Side-chain swaps in a nanobody against an Aminobacter DUF427 domain-containing protein

The starting design was a 124-residue nanobody (VHH), modelled with its CDR3 running alongside a strand of the target, a DUF427 domain-containing protein from Aminobacter. All structures and binding effects described here were computed, not measured.

Target sequence: MQTGTEELKIRTFDGTVTVTFSDAVIASTTRARVVCVEGEPDVFYIPFEDIYFEMLRAMDKNVHRPDWGMAHFWSVSAVGEAADDFMWAYLAPEPAAAAVANHGAFNPESAGISAVPAEHGIHSTALPDN

Starting design: QVQLVESGGGLVQAGGSLRLSCAASRRTDRIYAMAWFRQAPGKEREFVAKIFLDDDSTTYGDSVKGRFTISRDNAEYLVYLQMDSLKPEDTAVYYCAAVTTDREGDDYTIRTYWGQGTQVTVSS

Predicted starting complex, target first:
Amino acid sequence: MQTGTEELKIRTFDGTVTVTFSDAVIASTTRARVVCVEGEPDVFYIPFEDIYFEMLRAMDKNVHRPDWGMAHFWSVSAVGEAADDFMWAYLAPEPAAAAVANHGAFNPESAGISAVPAEHGIHSTALPDN
Amino acid sequence: QVQLVESGGGLVQAGGSLRLSCAASRRTDRIYAMAWFRQAPGKEREFVAKIFLDDDSTTYGDSVKGRFTISRDNAEYLVYLQMDSLKPEDTAVYYCAAVTTDREGDDYTIRTYWGQGTQVTVSS
């Protein structure tokens, strides 16, 4: 690691975001937040109230970020399939991360993510670094 | 813009102590928190300690709880990491970080500034 500055922006996504796993709907929202880092894909954060936790199980895995605090991880299982590191979230948000507190973000390697803006195009999502 | 300078690294025997310092040189940005991270060769960067500058509350990584203490100078953006009961596993480059946030309505911009790092080596 070397000197430098890392910057991210968090804003409201105007549109609908749907998350699936093995054809099961895991989440659907019109109130997603989007985290933008230059040079990286946008990452959608979905409020917990729009996530169907029945198929999710908390993992004993945590990752600390200097800007947001501790990320917690969930696995998913549905229809005889399962994936680890499927969702992550910040449960005890530090003030800087208030915008995504109790929002889940989803691993694009295992999650089907559909983001349909009010107009033009569809944004995709990616895992945050660490 | 914030610049950070770490100092106080060095070679110490296992069981010994060392104190790191981190100074923020620019004051135009409001720093919300300052933190220490470390990185050993071939490993991912690991969280060590954080202090919130509004209320001096602190958080520690599990591997250093009870051995390391983060603190700061009352009047300055000058942060210390007291490292006691050092182990060879604590050998790493230690990086200071400072976090700033800007808010416009519901939109946030979060910036993390990193220092150059200071080497800590713990011999067995």

Numbering is sequential along each chain, not by an antibody scheme, and residues belong to the binder unless labelled as the target's. In CDR3, Y108, I110 and T112 formed backbone hydrogen bonds with target I10, L8 and E6, respectively, while the intervening T109 and R111 reached target K9 and E7. Y32 of CDR1 rested on target P95 and A96, and K50 of CDR2 paired with target E94. Framework residues, including R45 and W114, met the target's N-terminal segment. Each variant was built on and compared with the reference, the best design up to that point.

Variant 1. R111→Y/Y113→D replaced an arginine that touched target T5 and formed a salt bridge with target E7, and a tyrosine that also lay against target T5. The predicted result for binding was a loss relative to the reference. No reliable pose emerged. Removing a positive charge and adding a negative one near target E6 and E7 may have been unfavorable. The starting design remained the reference.

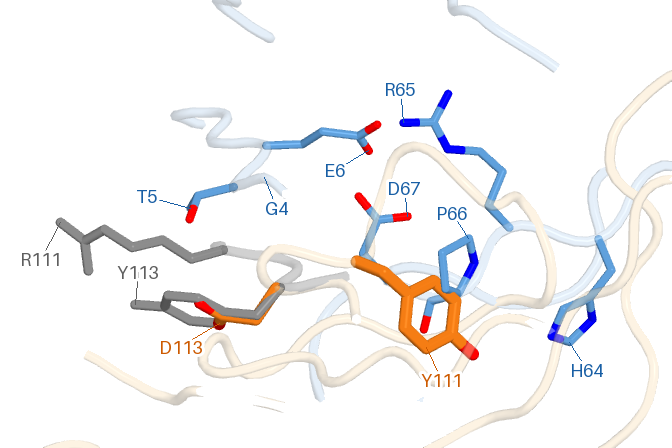
R111→Y/Y113→D laid onto the earlier pose near target T5, E6, P66 and D67, with old side chains gray, new ones orange and target residues blue. Here and below, any dashes link polar atoms that lie close in one sampled model; some don't hold up in repeat predictions, and the text doesn't count them.

Variant 2. Y32→N/D106→E changed the ring resting on target P95 and A96, and an aspartate whose backbone hydrogen-bonded to target R33. When the swaps were introduced, predicted binding was essentially unchanged. N32 made no lasting contact, suggesting that the ring was dispensable. E106 kept the bond to target R33, as is reasonable for a main-chain interaction. Neither swap was retained.

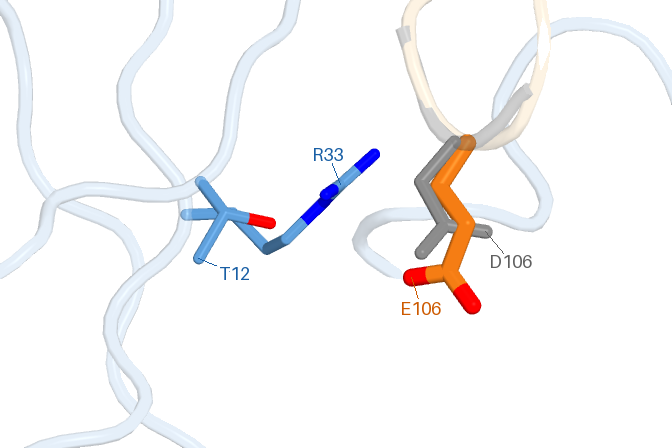
D106→E beside target T12 and R33.

Variant 3. A33→S/F52→L/T101→Q/T112→R spanned all three CDRs. A33 had no persistent contact, F52 lay against target E94, T101 against target A96, and T112 against target P66. The swaps yielded a binder predicted to grip the target more firmly. R112 kept the backbone bond to target E6 and added salt bridges with target E6 and D67. Q101 hydrogen-bonded to the backbone of target A96, and I110 gained packing against target I10. L52 only grazed the target, and S33 made no regular contact. A long cationic side chain between two acidic residues plausibly helped, although no swap was tested alone. All four entered the reference.

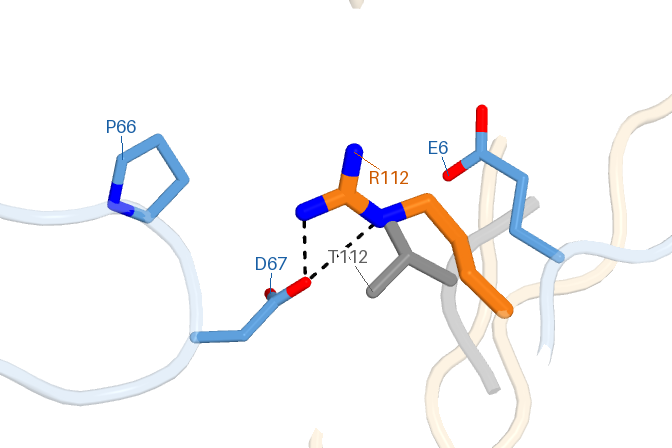
T112→R with target E6, P66 and D67.

Variant 4. Y108→F/T109→E altered the paired strand, where Y108 bonded to the backbone of target I10 and touched target A99, and T109 touched target E7 and hydrogen-bonded to target K9. Following the swaps, the modelled complex was far less stable, and the binder could not be placed with confidence. Glutamate may have been repelled by target E7, but loss of the tyrosine hydroxyl could also have mattered. The reference was kept.

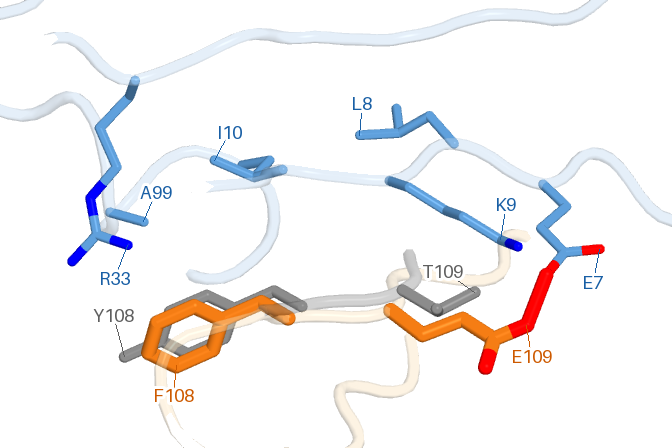
Y108→F/T109→E along target E7 to I10, with target R33 and A99.

Variant 5. K50→T/Q101→K/Y108→F/T109→R changed the same two strand residues, along with the lysine paired with target E94 and the glutamine bonded to target A96. The computed effect on binding was strongly detrimental. No dependable pose was available to show new contacts. Loss of the K50 salt bridge and disturbance of the strand were both plausible causes, and the swaps were discarded.

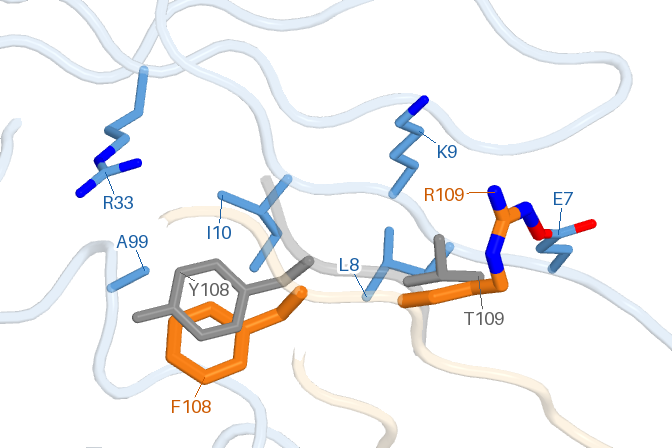
Y108→F/T109→R near target E7, K9, I10 and A99.

Variant 6. L52→Y/D106→Y/Y108→L/R111→H replaced a leucine that grazed target E94 and P95, the residues whose backbones bonded to target R33 and I10, and the arginine paired with target E7, which also lay near the like charge of target K9. The swaps were predicted to render the binder much less potent at binding. Its placement was uncertain, so costs from losing the Y108 ring or the R111 salt bridge could only be inferred. The reference stood.

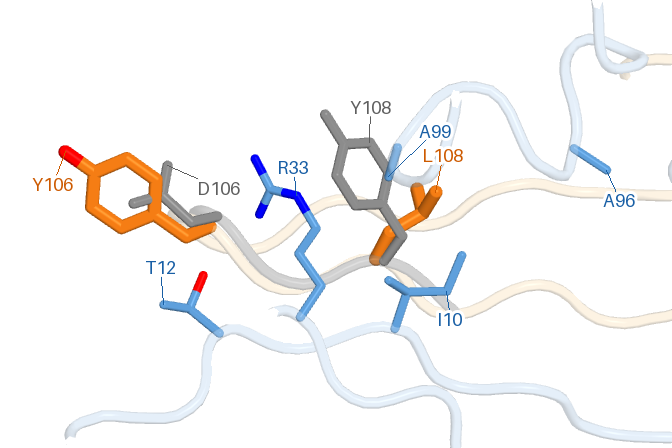
Y108→L/D106→Y among target I10, T12, R33 and A99.

Variant 7. Y108→H/R111→H exchanged the tyrosine lying on target A99 and the arginine that contacted target T5 and E7. The computed result was a loss of binding relative to the reference. H108 preserved the backbone bond to target I10 but no longer packed against target A99, and H111 touched target E7 without a salt bridge. Histidine, smaller than either residue and mostly uncharged, probably could not reproduce their side-chain interactions. Neither swap was kept.

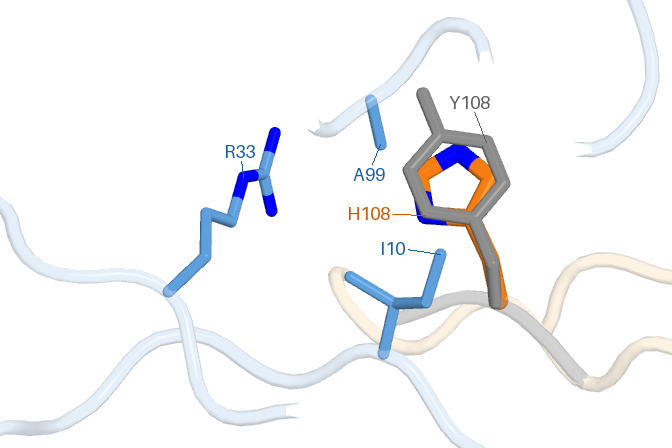
Y108→H with target I10, R33 and A99.

Variant 8. Y32→L/D54→G changed the tyrosine on target P95 and A96, and a CDR2 aspartate that brushed target P95. When these swaps were introduced, predicted binding was greatly improved. L32 packed against the same two residues, whereas G54 had no persistent contact. Q101 lost its contacts with target A96, and I110 its packing against target I10, so the contacts did not explain the gain. Leucine may have fitted the small nonpolar patch better, or glycine may have relaxed CDR2 while removing a negative charge near the loop bearing target E94. This variant became the reference.

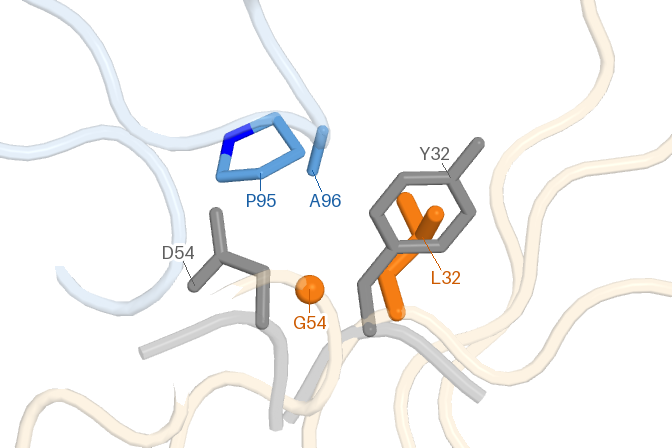
Y32→L/D54→G beside target P95 and A96.

Variant 9. V99→L/D102→L replaced a CDR3 valine lying against target D67 and an aspartate with no regular contact. The resulting binder was expected to hold the target more firmly than the reference. L99 still touched target D67, and L102 found no partner. R111 and Y113 ceased to pack against target T5, as did R112 against target E6. With no new contact to account for it, the gain might have reflected altered loop shape or reduced negative charge. Both swaps were carried forward.

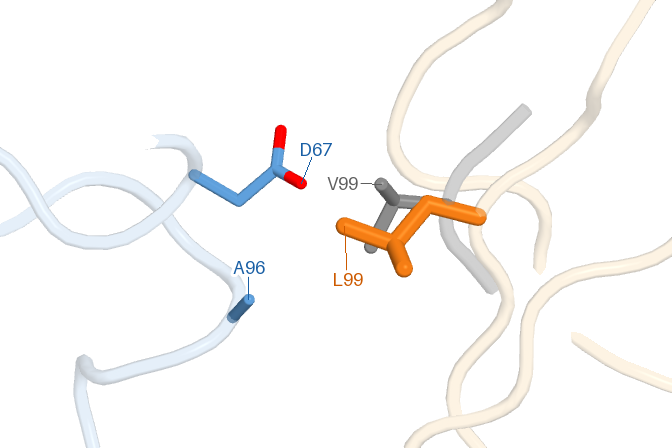
V99→L with target D67 and A96.

Variant 10. K50→H/T109→Q changed the lysine that now bridged both target D67 and E94, and the threonine contacting target E7 and K9. Following the swaps, the predicted complex was much less stable. H50 scarcely reached the two acids, and Q109 touched target K9 without a hydrogen bond. The binder shifted, and W114 lost its hydrogen bond to target E6. Histidine probably lacked the reach and charge of lysine, though the strand change may have contributed. The reference was unchanged.

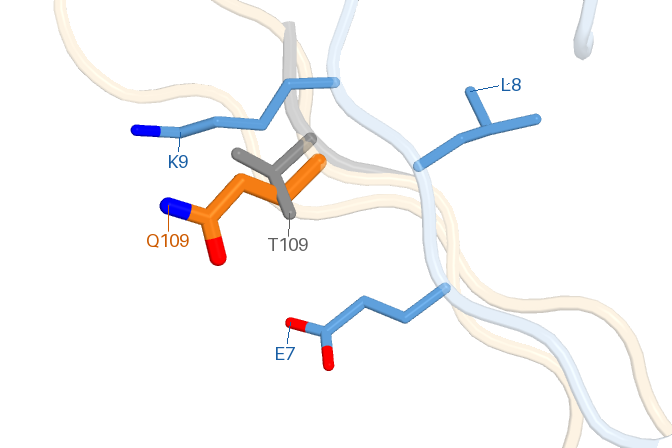
T109→Q against target E7, L8 and K9.

Variant 11. L52→Y/Y108→P/T109→I/R111→D altered the leucine near target E94 and P95, and three strand residues that engaged target I10, K9 and E7. The predicted effect on binding was severely detrimental, and no trustworthy pose was found. Proline lacks the amide hydrogen used in strand pairing, isoleucine has no hydroxyl to offer target K9, and aspartate would face the like charge of target E7. Any of these could have been responsible. None of the swaps was retained.

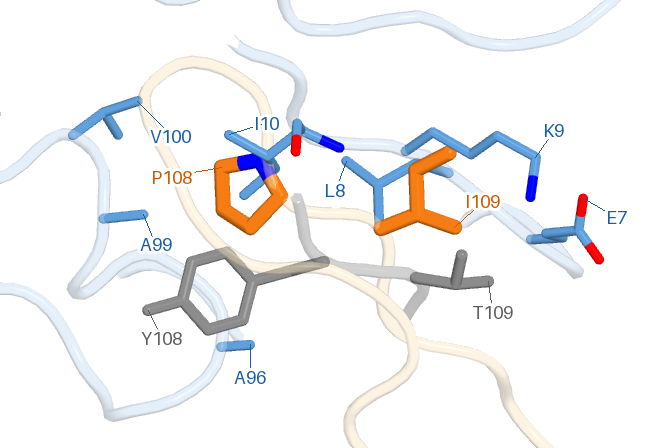
Y108→P/T109→I laid onto the earlier pose, near target E7 to I10, A96 and A99.

Variant 12. L99→P/T109→S replaced the leucine on target D67 and the threonine at target E7 and K9. In the prediction, the swaps rendered the binder less potent at binding. P99 only brushed target E7, and S109 touched target K9 but, despite its hydroxyl, formed no hydrogen bond. The pose shifted, giving Y108 a bond to the backbone of target A96 and I110 a backbone bond with target E7. Meanwhile, R111 lost its salt bridge, and R112 and W114 lost their hydrogen bonds to target E6. Both new residues favor strand geometry less than the old ones, which may have let the pairing slip. The reference was kept.

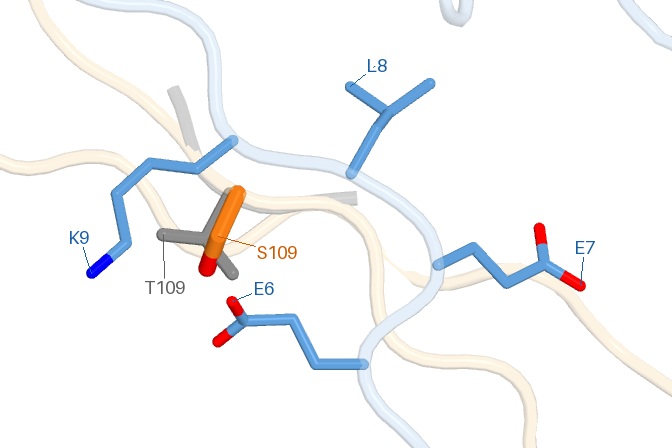
T109→S alongside target E6 to K9.

Variant 13. K50→Y/L52→G changed the lysine bridging target D67 and E94, and the leucine skimming target E94 and P95. The predicted result was a large loss of binding. Y50 packed against both acids and hydrogen-bonded to target E94, and F47 gained contact with target H64 and P66. However, D55 came close to the like charge of target E94, and W114 lost its bond to target E6. Added packing apparently could not replace a positive charge here, although the glycine may also have been costly. The variant was set aside.

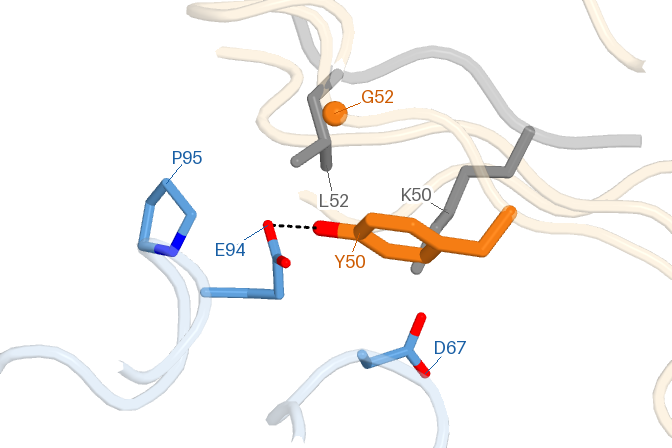
K50→Y/L52→G with target D67, E94 and P95.

Variant 14. L99→D/D107→N/Y108→N/T109→H replaced the leucine on target D67, an aspartate that touched target R11 and bonded to the backbone of target T12, and the strand residues facing target I10 and K9. When the swaps were introduced, computed binding was greatly weakened, and the pose could not be established. An aspartate beside target D67 may have been repelled, compounding the changes along the strand. The reference stood.

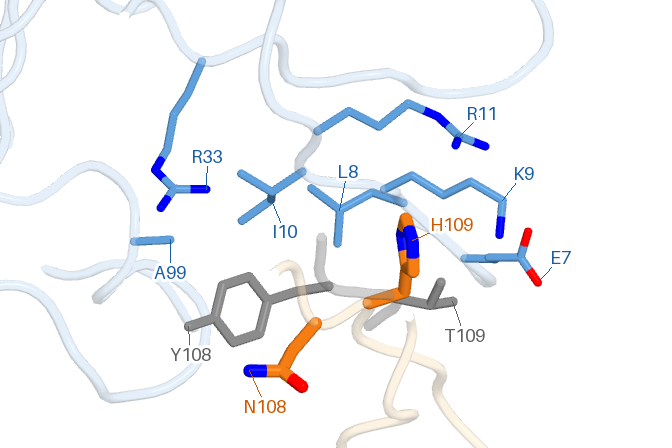
Y108→N/T109→H laid onto the earlier pose, near target E7 to R11, R33 and A99.

Variant 15. S33→A/L53→W/D55→S/D56→G changed four residues with no sustained target contact. The swaps yielded a binder predicted to grip the target about as firmly as the reference. None of the new side chains engaged the target, although L52 settled against target P95. These positions probably tolerated change because they lay outside the interface. The swaps were not adopted.

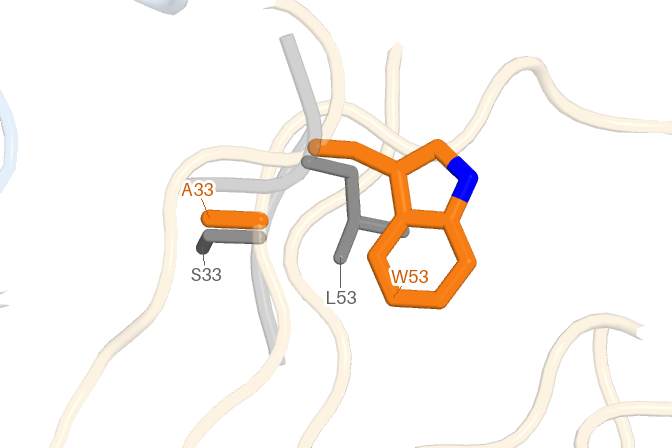
S33→A/L53→W, with no target residue close enough to be drawn.

The best design overall was variant 9, which carried Y32→L/A33→S/F52→L/D54→G/V99→L/T101→Q/D102→L/T112→R. It was predicted to bind far better than the starting design, and its interface was modelled with confidence.

Final design: QVQLVESGGGLVQAGGSLRLSCAASRRTDRILSMAWFRQAPGKEREFVAKILLGDDSTTYGDSVKGRFTISRDNAEYLVYLQMDSLKPEDTAVYYCAALTQLREGDDYTIRRYWGQGTQVTVSS

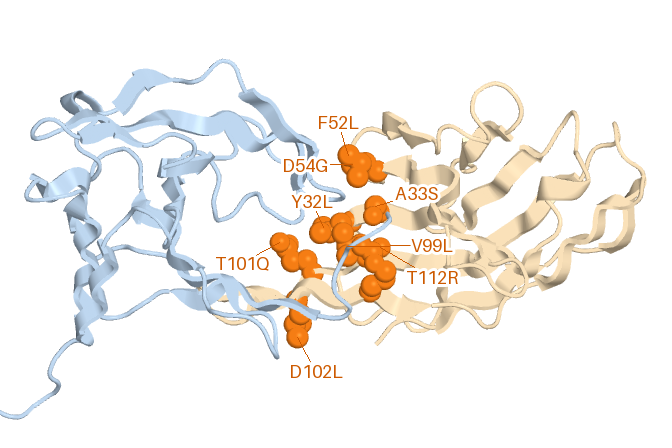
The final complex, with the target pale blue, the binder pale orange and side chains that differ from the start shown as orange spheres.

The predictions favored a binder whose CDR3 paired with the backbone of target E6, L8 and I10 through positions 112, 110 and 108, flanked by D106, D107 and W114. Along that strand they favored tyrosine at 108 and threonine at 109, with the nonpolar I110, which was never varied, against target L8 and A96. They also favored long, positive side chains facing the target's acids: K50 at target D67 and E94, R111 at target E7, and R112 at target D67. Leucine suited positions 32 and 99, in company with the removal of aspartates at 54 and 102. Because every variant combined swaps, these single-position preferences remained inferences. The changes to avoid were removing the charge at 50 or 111, replacing Y108 or T109, putting proline at 99 or 108, and placing acidic side chains opposite the target's own.